# Reshaping an antibody Fv against a plasmid stabilization protein

The target was a bacterial plasmid stabilization protein.

Target sequence: MTYCFHPAAEAEYLECIAWYESKRPGLGFTYLAEFERVMAVVCESPRRYSVEKGPDVRRIGMKRFPYNVLYRETAGAVQVLAVSHHRRRPQYWLGRL

Starting Fv: VH: QVQLQESGPGLVKPSETLSLTCTVSGFSVSLFYLHWVRQAPGKGLEWLGVIYGSEFKNYNTPFTSRLTISVDTSKNQFSLKLSSVTAADTAVYYCARDDNFYLLHWGQGTLVTVSS VL: EIVLTQSPDFQSVTPKEKVTITCRASQSNVILRHWYQQKPDQSPKLLIKHAKTLESGIPSRFSGSGSGTDFTLTINSLEAEDAATYYCQQYSNKRLTFGQGTKLEIK

A model of the two together, with the target as the first chain:
């Protein structure tokens, strides 16, 4: 199974990459690599992780960074709904459903 | 299996509109960013634009006044229209799916010749 | 607008040689960069994604490296089948830009 982004989630993700790279050369690549590892695990078993909002929105944490990936399975793909810093207001992404 | 296939007229007259359709299978056009890229004979790759659903389009600057990209979700297709064509628009036109910031899946390309 | 400038434009090479192609971005912090191979009358084929990651099925003689504005594709022991045109590509602000291409021919 493959993944895709909601446009707002993609914007969040790209901003994170740029922000980390601005802090230290190569850190944006480390963040990207961690995100790809997380998404490989999600795409292998989309239903393994905690339900954030029933019936179909789930959450997985990025181990090396203070972010959660919010996703759902739709039309045969995993759609990333948010790449959310731990301190963001819960469920700020609901309008993306 | 993910597949993309371009179709449309191979010959278009100057000043007319070039119109192409990309038919896809193995995924929904509504979930992915979809691109048009062209290549003039003997030249490099030129990105034309991108579409995501009905919400988002972005066109390469030289084409903003002439290019329209659209999606037909019911047919699982997306299309390109390029108005007021000249001989400079003669190229192989490719459709491609965006796989997270790179183009992994491409159509085979279709040559469009602009000639009287 | 981000411009990608490849070097060289053309190189005639002998099998087994190591070949390095460079791609320079006009701006720093362009991190999403990829490499494609295109043989005559074929669609481009993804070789390297995200600077350094080999796409599935691509031979290990291909590698990518770089940071900042400079980006390289290396072929470590060229094969005859590697005669092709190579393009770098970047992604930024929902836009794609390709380098002008590097053509490799076998002597």
């Amino acid at each position: 199974m493959t993944y895709c982004f909601h446009p707002a989630a993609e914007a969040e993700y790209l901003e994170c990459i740029a922000w980390y790279e601005s802090k230290r050369p190569g850190l944006g690549f480390t963040y990207l690599a961690e995100f790809e590892r997380v998404m490989a695990v999600v795409c292998e078993s989309p239903r393994r992780y905690s339900v954030e909002k029933g019936p179909d929105v789930r959450r997985i944490g990025m181990k090396r960074f203070p972010y959660n990936v919010l996703y759902r399975e739709t039309a045969g793909a995993v759609q990333v709904l948010a790449v959310s810093h731990h301190r963001r207001r819960p469920q700020y992404w609901l309008g993306r459903l | 299996q993910v597949q993309l296939q371009e179709s449309g007229p191979g010959l278009v007259k100057p000043s007319e509109t070039l119109s192409l359709t990309c038919t896809v299978s193995g995924f929904s056009v509504s979930l992915f960013y979809l691109h048009w890229v062209r290549q003039a004979p003997g030249k490099g790759l030129e990105w034309l634009g991108v579409i995501y659903g009905s919400e988002f389009k972005n066109y390469n600057t030289p084409f903003t006044s002439r290019l329209t990209i659209s999606v037909d979700t019911s047919k699982n297709q997306f299309s390109l229209k390029l108005s007021s064509v000249t001989a400079a628009d003669t190229a192989v036109y490719y459709c491609a799916r965006d796989d997270n910031f790179y183009l992994l899946h491409w159509g085979q390309g279709t040559l469009v010749t602009v000639s009287s | 607008e981000i411009v990608l400038t490849q070097s060289p434009d053309f190189q005639s090479v002998t099998p087994k040689e190591k070949v390095t192609i460079t791609c320079r971005a006009s701006q720093s912090n362009v991190i999403l960069r990829h490499w494609y191979q295109q043989k005559p009358d074929q669609s481009p084929k993804l070789l390297i994604k995200h600077a350094k990651t080999l796409e599935s099925g691509i031979p290990s003689r291909f590698s990518g490296s770089g940071s900042g504005t400079d980006f390289t594709l290396t072929i470590n022991s060229l094969e005859a089948e590697d005669a092709a045109t190579y393009y770098c590509q970047q992604y930024s602000n929902k836009r794609l830009t390709f380098g002008q291409g590097t053509k490799l021919e076998i002597k």

All structures here were predicted, and every binding outcome was computed from them rather than measured.

## The heavy-chain loops and their surroundings

The first candidate combined H:S28->G in CDR-H1 with H:R97->E in CDR-H3 (H: and L: mark the binder's heavy and light chains, target residues have no prefix, and each chain is numbered sequentially). The serine had only grazed A75, and the arginine T2. The variant was predicted to bind far worse and could not be placed reliably on the target. Such faint contacts did not explain the loss, though added flexibility or reversed charge may have unsettled the loops.

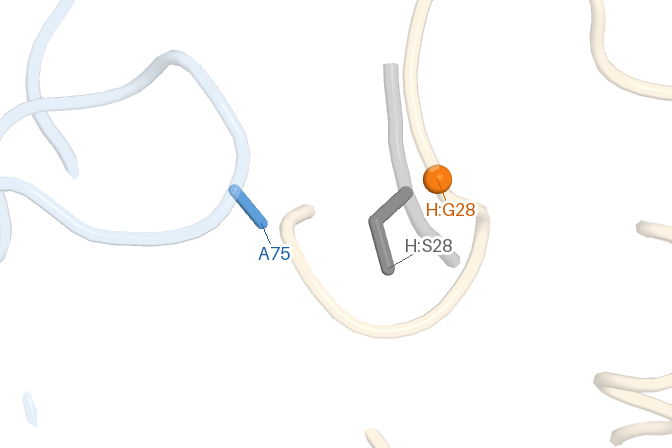
H:S28->G overlaid on the earlier pose near A75, with the old side chain gray, the new one orange and target residues blue. Here and below, any dashes link polar atoms that lie close in one sampled model; the discussion ignores those that don't recur across predictions.

Next came H:L31->F, H:Y52->D and H:N100->G, one swap in each heavy-chain loop. The leucine had rested against T74 and A75, the tyrosine against P7 and the asparagine against Y3. The result was a large loss of predicted affinity. No dependable pose emerged, so crowding at H:31 and lost packing elsewhere remained only possible causes.

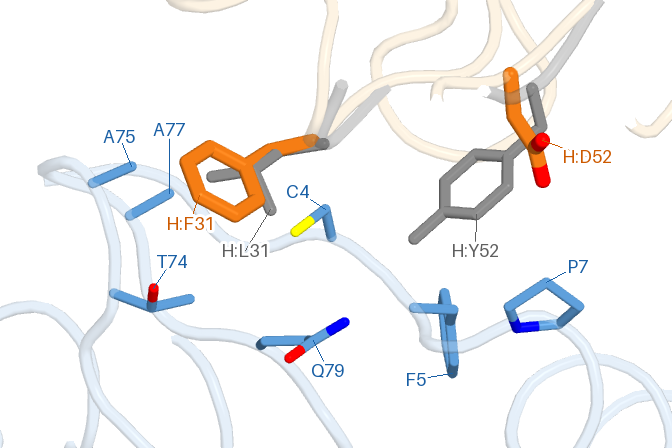
H:L31->F and H:Y52->D overlaid on the earlier pose near P7, T74 and A75.

H:Y33->F removed the hydroxyl from a ring lying against E10, while L:H50->D replaced a CDR-L2 histidine touching L32. Adding these swaps was expected to make binding much weaker. The pose became uncertain, perhaps because E10 lost a potential hydrogen-bond partner and an acid suited the leucine poorly. The starting Fv remained the working design.

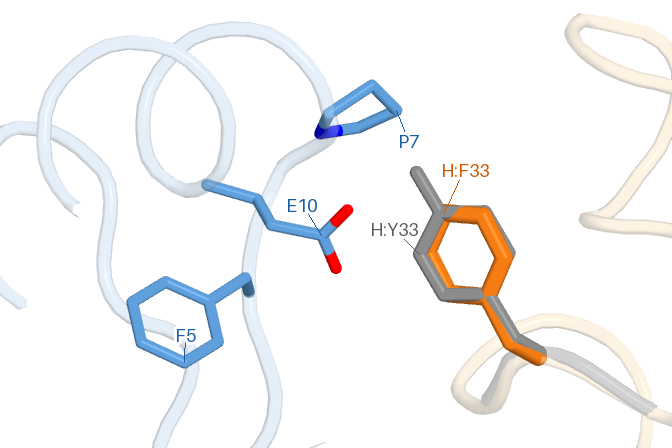
H:Y33->F overlaid on the earlier pose near F5, P7 and E10.

H:L31->I and H:F32->R changed CDR-H1 neighbors, the first touching T74 and A75, the second T2 and C4. The computed consequence for complex formation was a gain, and both swaps entered the working design. Isoleucine kept the old contacts and reached C4. Arginine still lay against C4 but also hydrogen-bonded to T2 and the Y3 backbone, probably satisfying polar groups along this strand as a phenyl ring could not. Elsewhere, H:Y33 met P7, and hydrogen bonds formed from H:Y52 to Q79 and from H:N100 to the Y3 backbone.

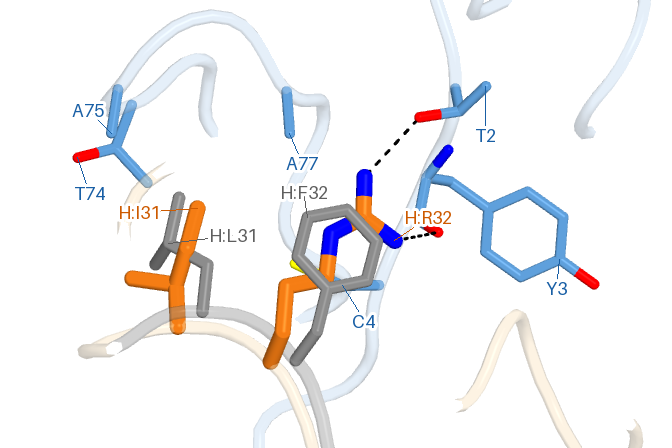
H:L31->I and H:F32->R beside T2, Y3, C4, T74 and A75.

## The light-chain loops and CDR-H1

The next candidate carried H:K57->R, L:K52->T and L:K94->R. Only the last lysine, in CDR-L3, had steadily engaged the target, hydrogen-bonding to the P7 backbone and lying against E10 in a salt bridge. Built from the working design, this variant was modelled as the stronger binder, and all three swaps were kept. L:R94 preserved the hydrogen bond and salt bridge, while the other new residues made no lasting contact. Arginine's broad, charged tip may have suited E10 better, but the contacts did not clearly explain the gain.

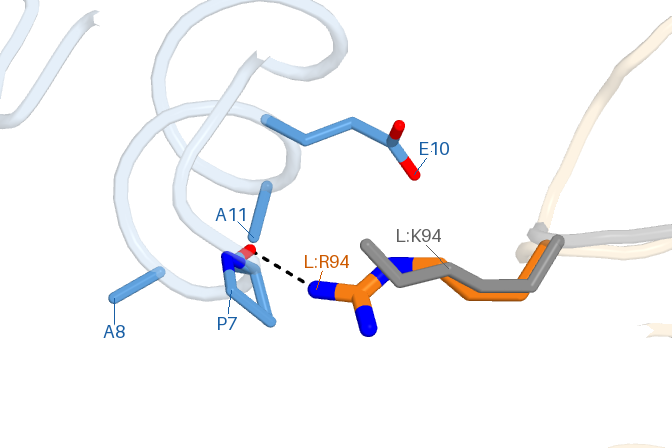
L:K94->R beside P7, A8, E10 and A11.

H:R32->F was then joined by L:I31->V and L:S92->L. The arginine had held T2, Y3 and C4, the CDR-L1 isoleucine had covered I17, E21, G28 and F29, and the serine had no regular partner. Expected binding was weaker than the working design's. Phenylalanine touched T2, C4 and A77 without hydrogen bonds, valine met only F29 and L32, and L:L92 found no steady partner. H:Y33 also lost a hydrogen bond to the F5 backbone. Lost polar bonds and thinner helix coverage could each have contributed.

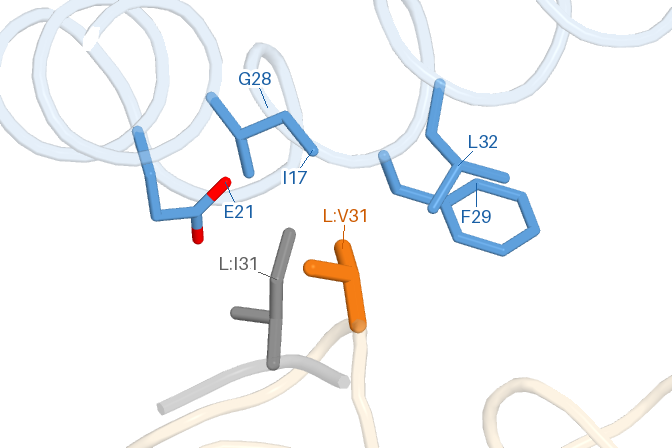
L:I31->V among I17, E21, G28, F29 and L32.

H:I31->L and H:R32->F restored the original CDR-H1, replacing the pair that spanned T2 to C4, T74 and A75. This variant was predicted to bind far worse. Leucine no longer reached C4, and the arginine's hydrogen bonds vanished, which supported the value of the pair without separating their contributions.

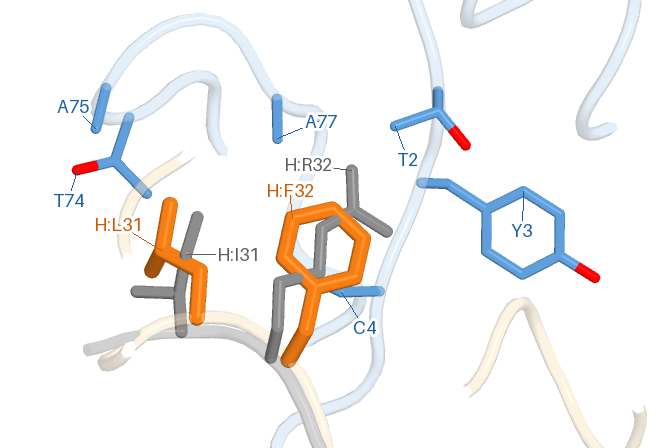
H:I31->L and H:R32->F beside T2, Y3, C4, T74 and A75.

H:R32->H and L:R94->I replaced the arginine bonded to T2 and Y3 and the one bonded to P7 and E10. Predicted affinity fell. Histidine merely brushed T2 and A77, and isoleucine sat against P7 and E10 with neither hydrogen bond nor salt bridge. Both sites seemed to prefer a long hydrogen-bond donor, and the working design kept its arginines.

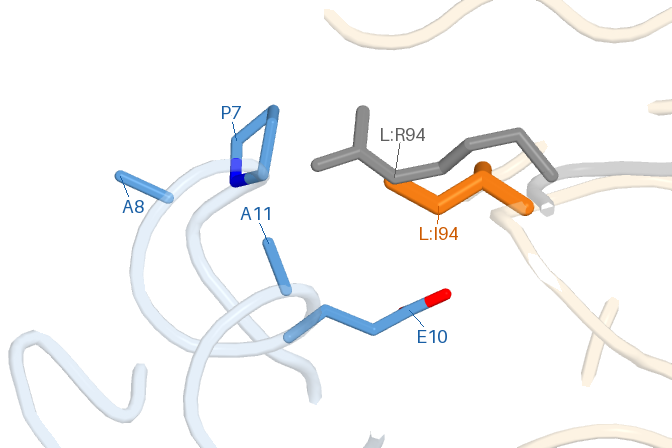
L:R94->I beside P7 and E10.

## CDR-H3 along the Y3 strand

H:I31->L, at the contact with C4, T74 and A75, was paired with H:N100->Y, where asparagine had leaned on Y3 and bonded to its backbone. Together they were expected to weaken binding greatly. No trustworthy pose was found. Tyrosine may have been too bulky beside the strand, although the leucine could also have been responsible.

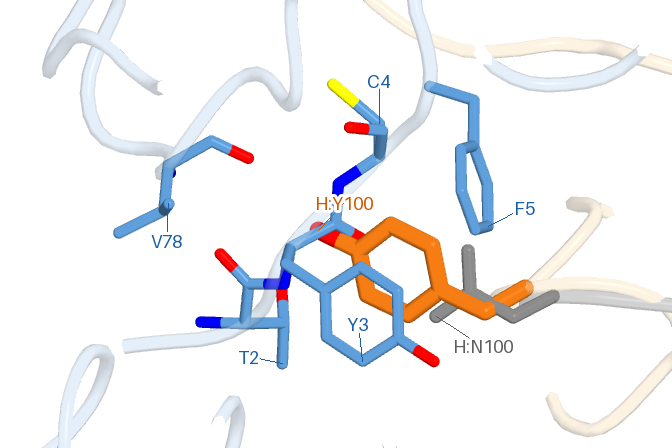
H:N100->Y overlaid on the earlier pose near Y3, C4 and F5.

H:N100->D put an acid at that Y3 contact, and L:R94->N shortened and neutralized the residue bridging P7 and E10. The computed effect on complex formation was a large loss, again without a reliable pose. Aspartate lacks the amide's hydrogen-bond donor, and asparagine cannot form a salt bridge, so both attachments may have suffered.

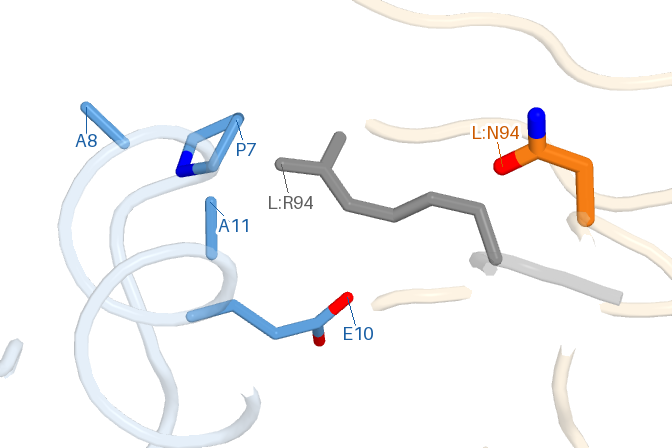
L:R94->N overlaid on the earlier pose near P7 and E10.

H:Y52->W enlarged the CDR-H2 ring that touched P7 and bonded to Q79, while H:N100->V removed the amide beside Y3. Against the working design, this was modelled as the weaker binder. Tryptophan retained P7 and valine nestled against Y3 and F5, but neither kept its predecessor's hydrogen bond. Packing alone apparently did not compensate, and none of these H:100 candidates was carried forward.

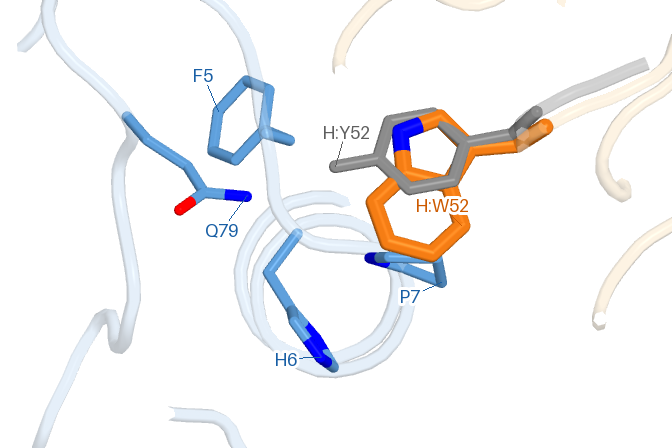
H:Y52->W beside F5, H6, P7 and Q79 of the target.

## CDR-H1 with CDR-L1 and CDR-L3

H:I31->L and H:R32->F were tried again at the patch around C4, now with L:R33->I at a position lacking steady target contact. Expected binding was much weaker than the working design's. L:I33 stayed unengaged, the heavy-chain pair gave up the same interactions as before, and H:Y33, H:Y52 and H:N100 lost hydrogen bonds. The CDR-H1 reversal, already very costly by itself, probably sufficed to explain this.

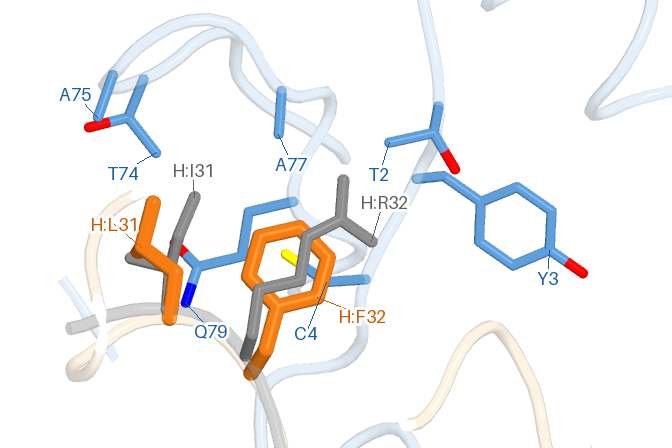
H:I31->L and H:R32->F near T2, C4, T74 and Q79.

H:S28->Y and L:R94->Y replaced the serine skimming A75 and the arginine holding P7 and E10. The variant was predicted to bind far worse. H:Y28 settled against A75, but H:I31 lost C4 and T74, and H:R32 lost C4. L:Y94 kept the P7 backbone bond and touched E10 without a salt bridge. A displaced CDR-H1, the missing charge or both could have been responsible.

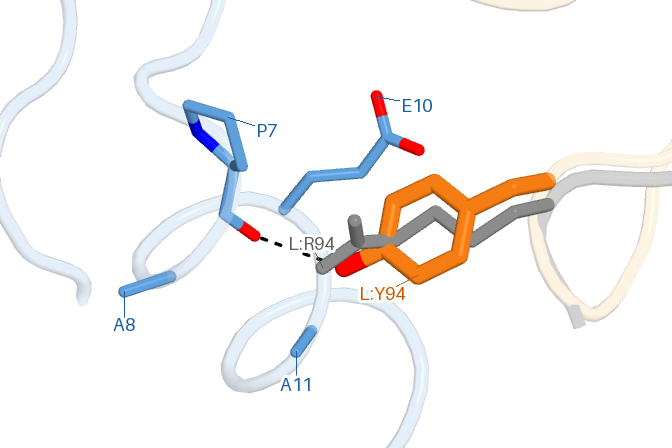
L:R94->Y beside P7 and E10.

H:I31->L next accompanied L:L32->S. The isoleucine had touched C4, T74 and A75, while the light-chain leucine had just brushed the target's L14 and L32. Predicted affinity dropped sharply. H:L31 missed C4, the serine made no steady contact, and L:A51 and L:F71 came away from F29. Every candidate restoring H:L31 had fared far worse, suggesting that isoleucine's branching fitted better, though that swap was never made alone.

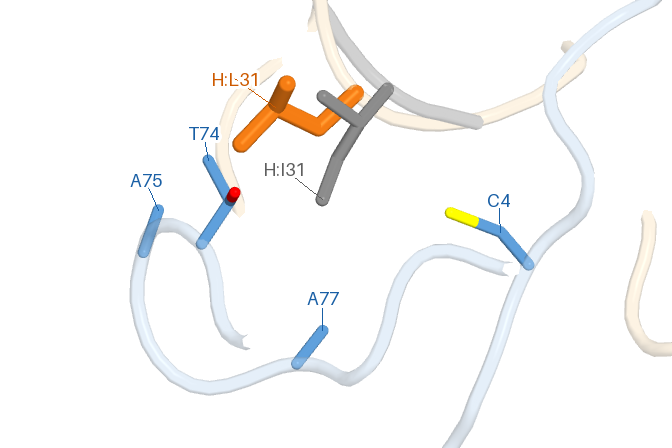
H:I31->L beside C4, T74, A75 and A77.

H:R32->F and L:I31->L altered the arginine along T2 to C4 and the isoleucine over I17, E21, G28 and F29. Adding them was expected to weaken binding. Leucine kept all the isoleucine's partners, whereas the hydrogen bonds from H:32 disappeared, as did that from H:Y33 to F5. The heavy-chain swap was therefore the likelier cause, and the working design again stood unchanged.

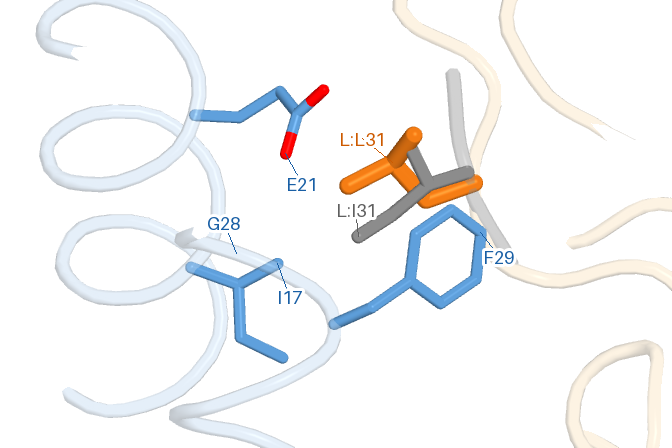
L:I31->L among I17, E21, G28 and F29.

## CDR-H3 at the Y13 helix

H:F101->S removed a ring lying against F5, E10, Y13 and L14, and L:S92->L replaced a serine with no regular partner. The computed consequence was a gain in binding, and both swaps joined the working design. Neither new residue steadily touched the target. However, H:Y33 traded its F5 backbone hydrogen bond for one to E10, and H:N100 traded its Y3 backbone bond for bonds to the Y3 and Y13 side chains. Removing the ring may have let these neighbors rearrange, although neither swap was tested alone.

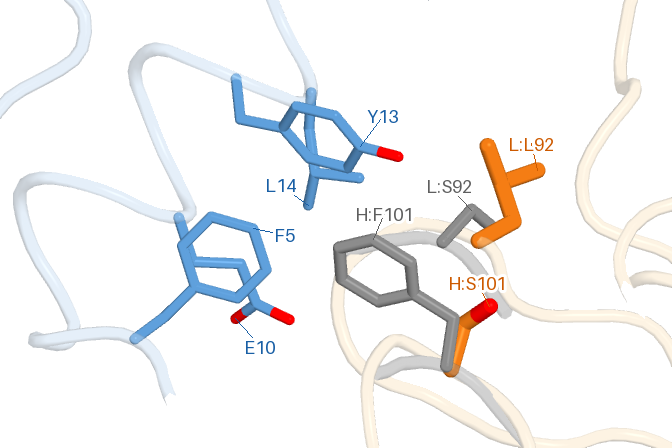
H:F101->S and L:S92->L with F5, E10, Y13 and L14.

## The whole interface

That candidate was the best overall, with predicted binding far better than the starting Fv's. It carried H:L31->I, H:F32->R, H:K57->R, H:F101->S, L:K52->T, L:S92->L and L:K94->R.

Final Fv: VH: QVQLQESGPGLVKPSETLSLTCTVSGFSVSIRYLHWVRQAPGKGLEWLGVIYGSEFRNYNTPFTSRLTISVDTSKNQFSLKLSSVTAADTAVYYCARDDNSYLLHWGQGTLVTVSS VL: EIVLTQSPDFQSVTPKEKVTITCRASQSNVILRHWYQQKPDQSPKLLIKHATTLESGIPSRFSGSGSGTDFTLTINSLEAEDAATYYCQQYLNRRLTFGQGTKLEIK

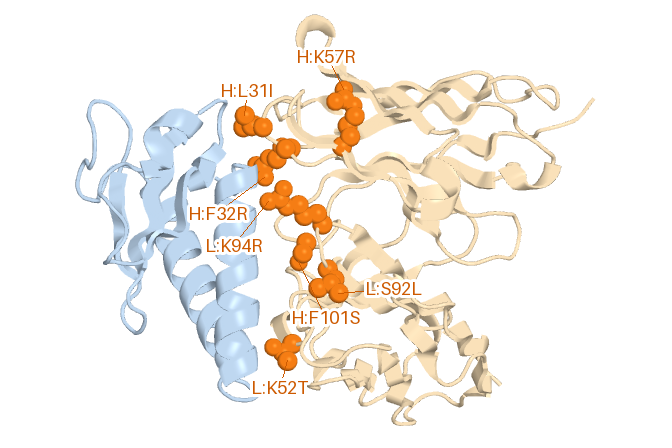
The final complex, with the target pale blue, the binder pale orange and side chains that differ from the start as orange spheres.

Along the target's strands, the predictions favored close packing combined with hydrogen bonding: isoleucine at H:31 against C4 and T74, arginine at H:32 for T2 and the Y3 backbone, and tyrosine at H:52 for Q79 and nearby P7. At H:100 they favored a neutral amide, which finally bonded to Y3, Y13 and E36, alongside a small residue at H:101.

On the helices, the favored design surrounded E10 with the hydroxyls of H:Y33 and L:Y91 and a positive charge at L:94. It covered F29 with nonpolar L:I31, L:A51 and L:F71, and kept L:H50 against L32 and E36.

The predictions disfavored combinations that restored H:L31, replaced H:R32 or H:N100, removed the charge at L:94, or put acids at H:52, H:97 or L:50. Because swaps always came in groups, these preferences remained inferences about individual positions.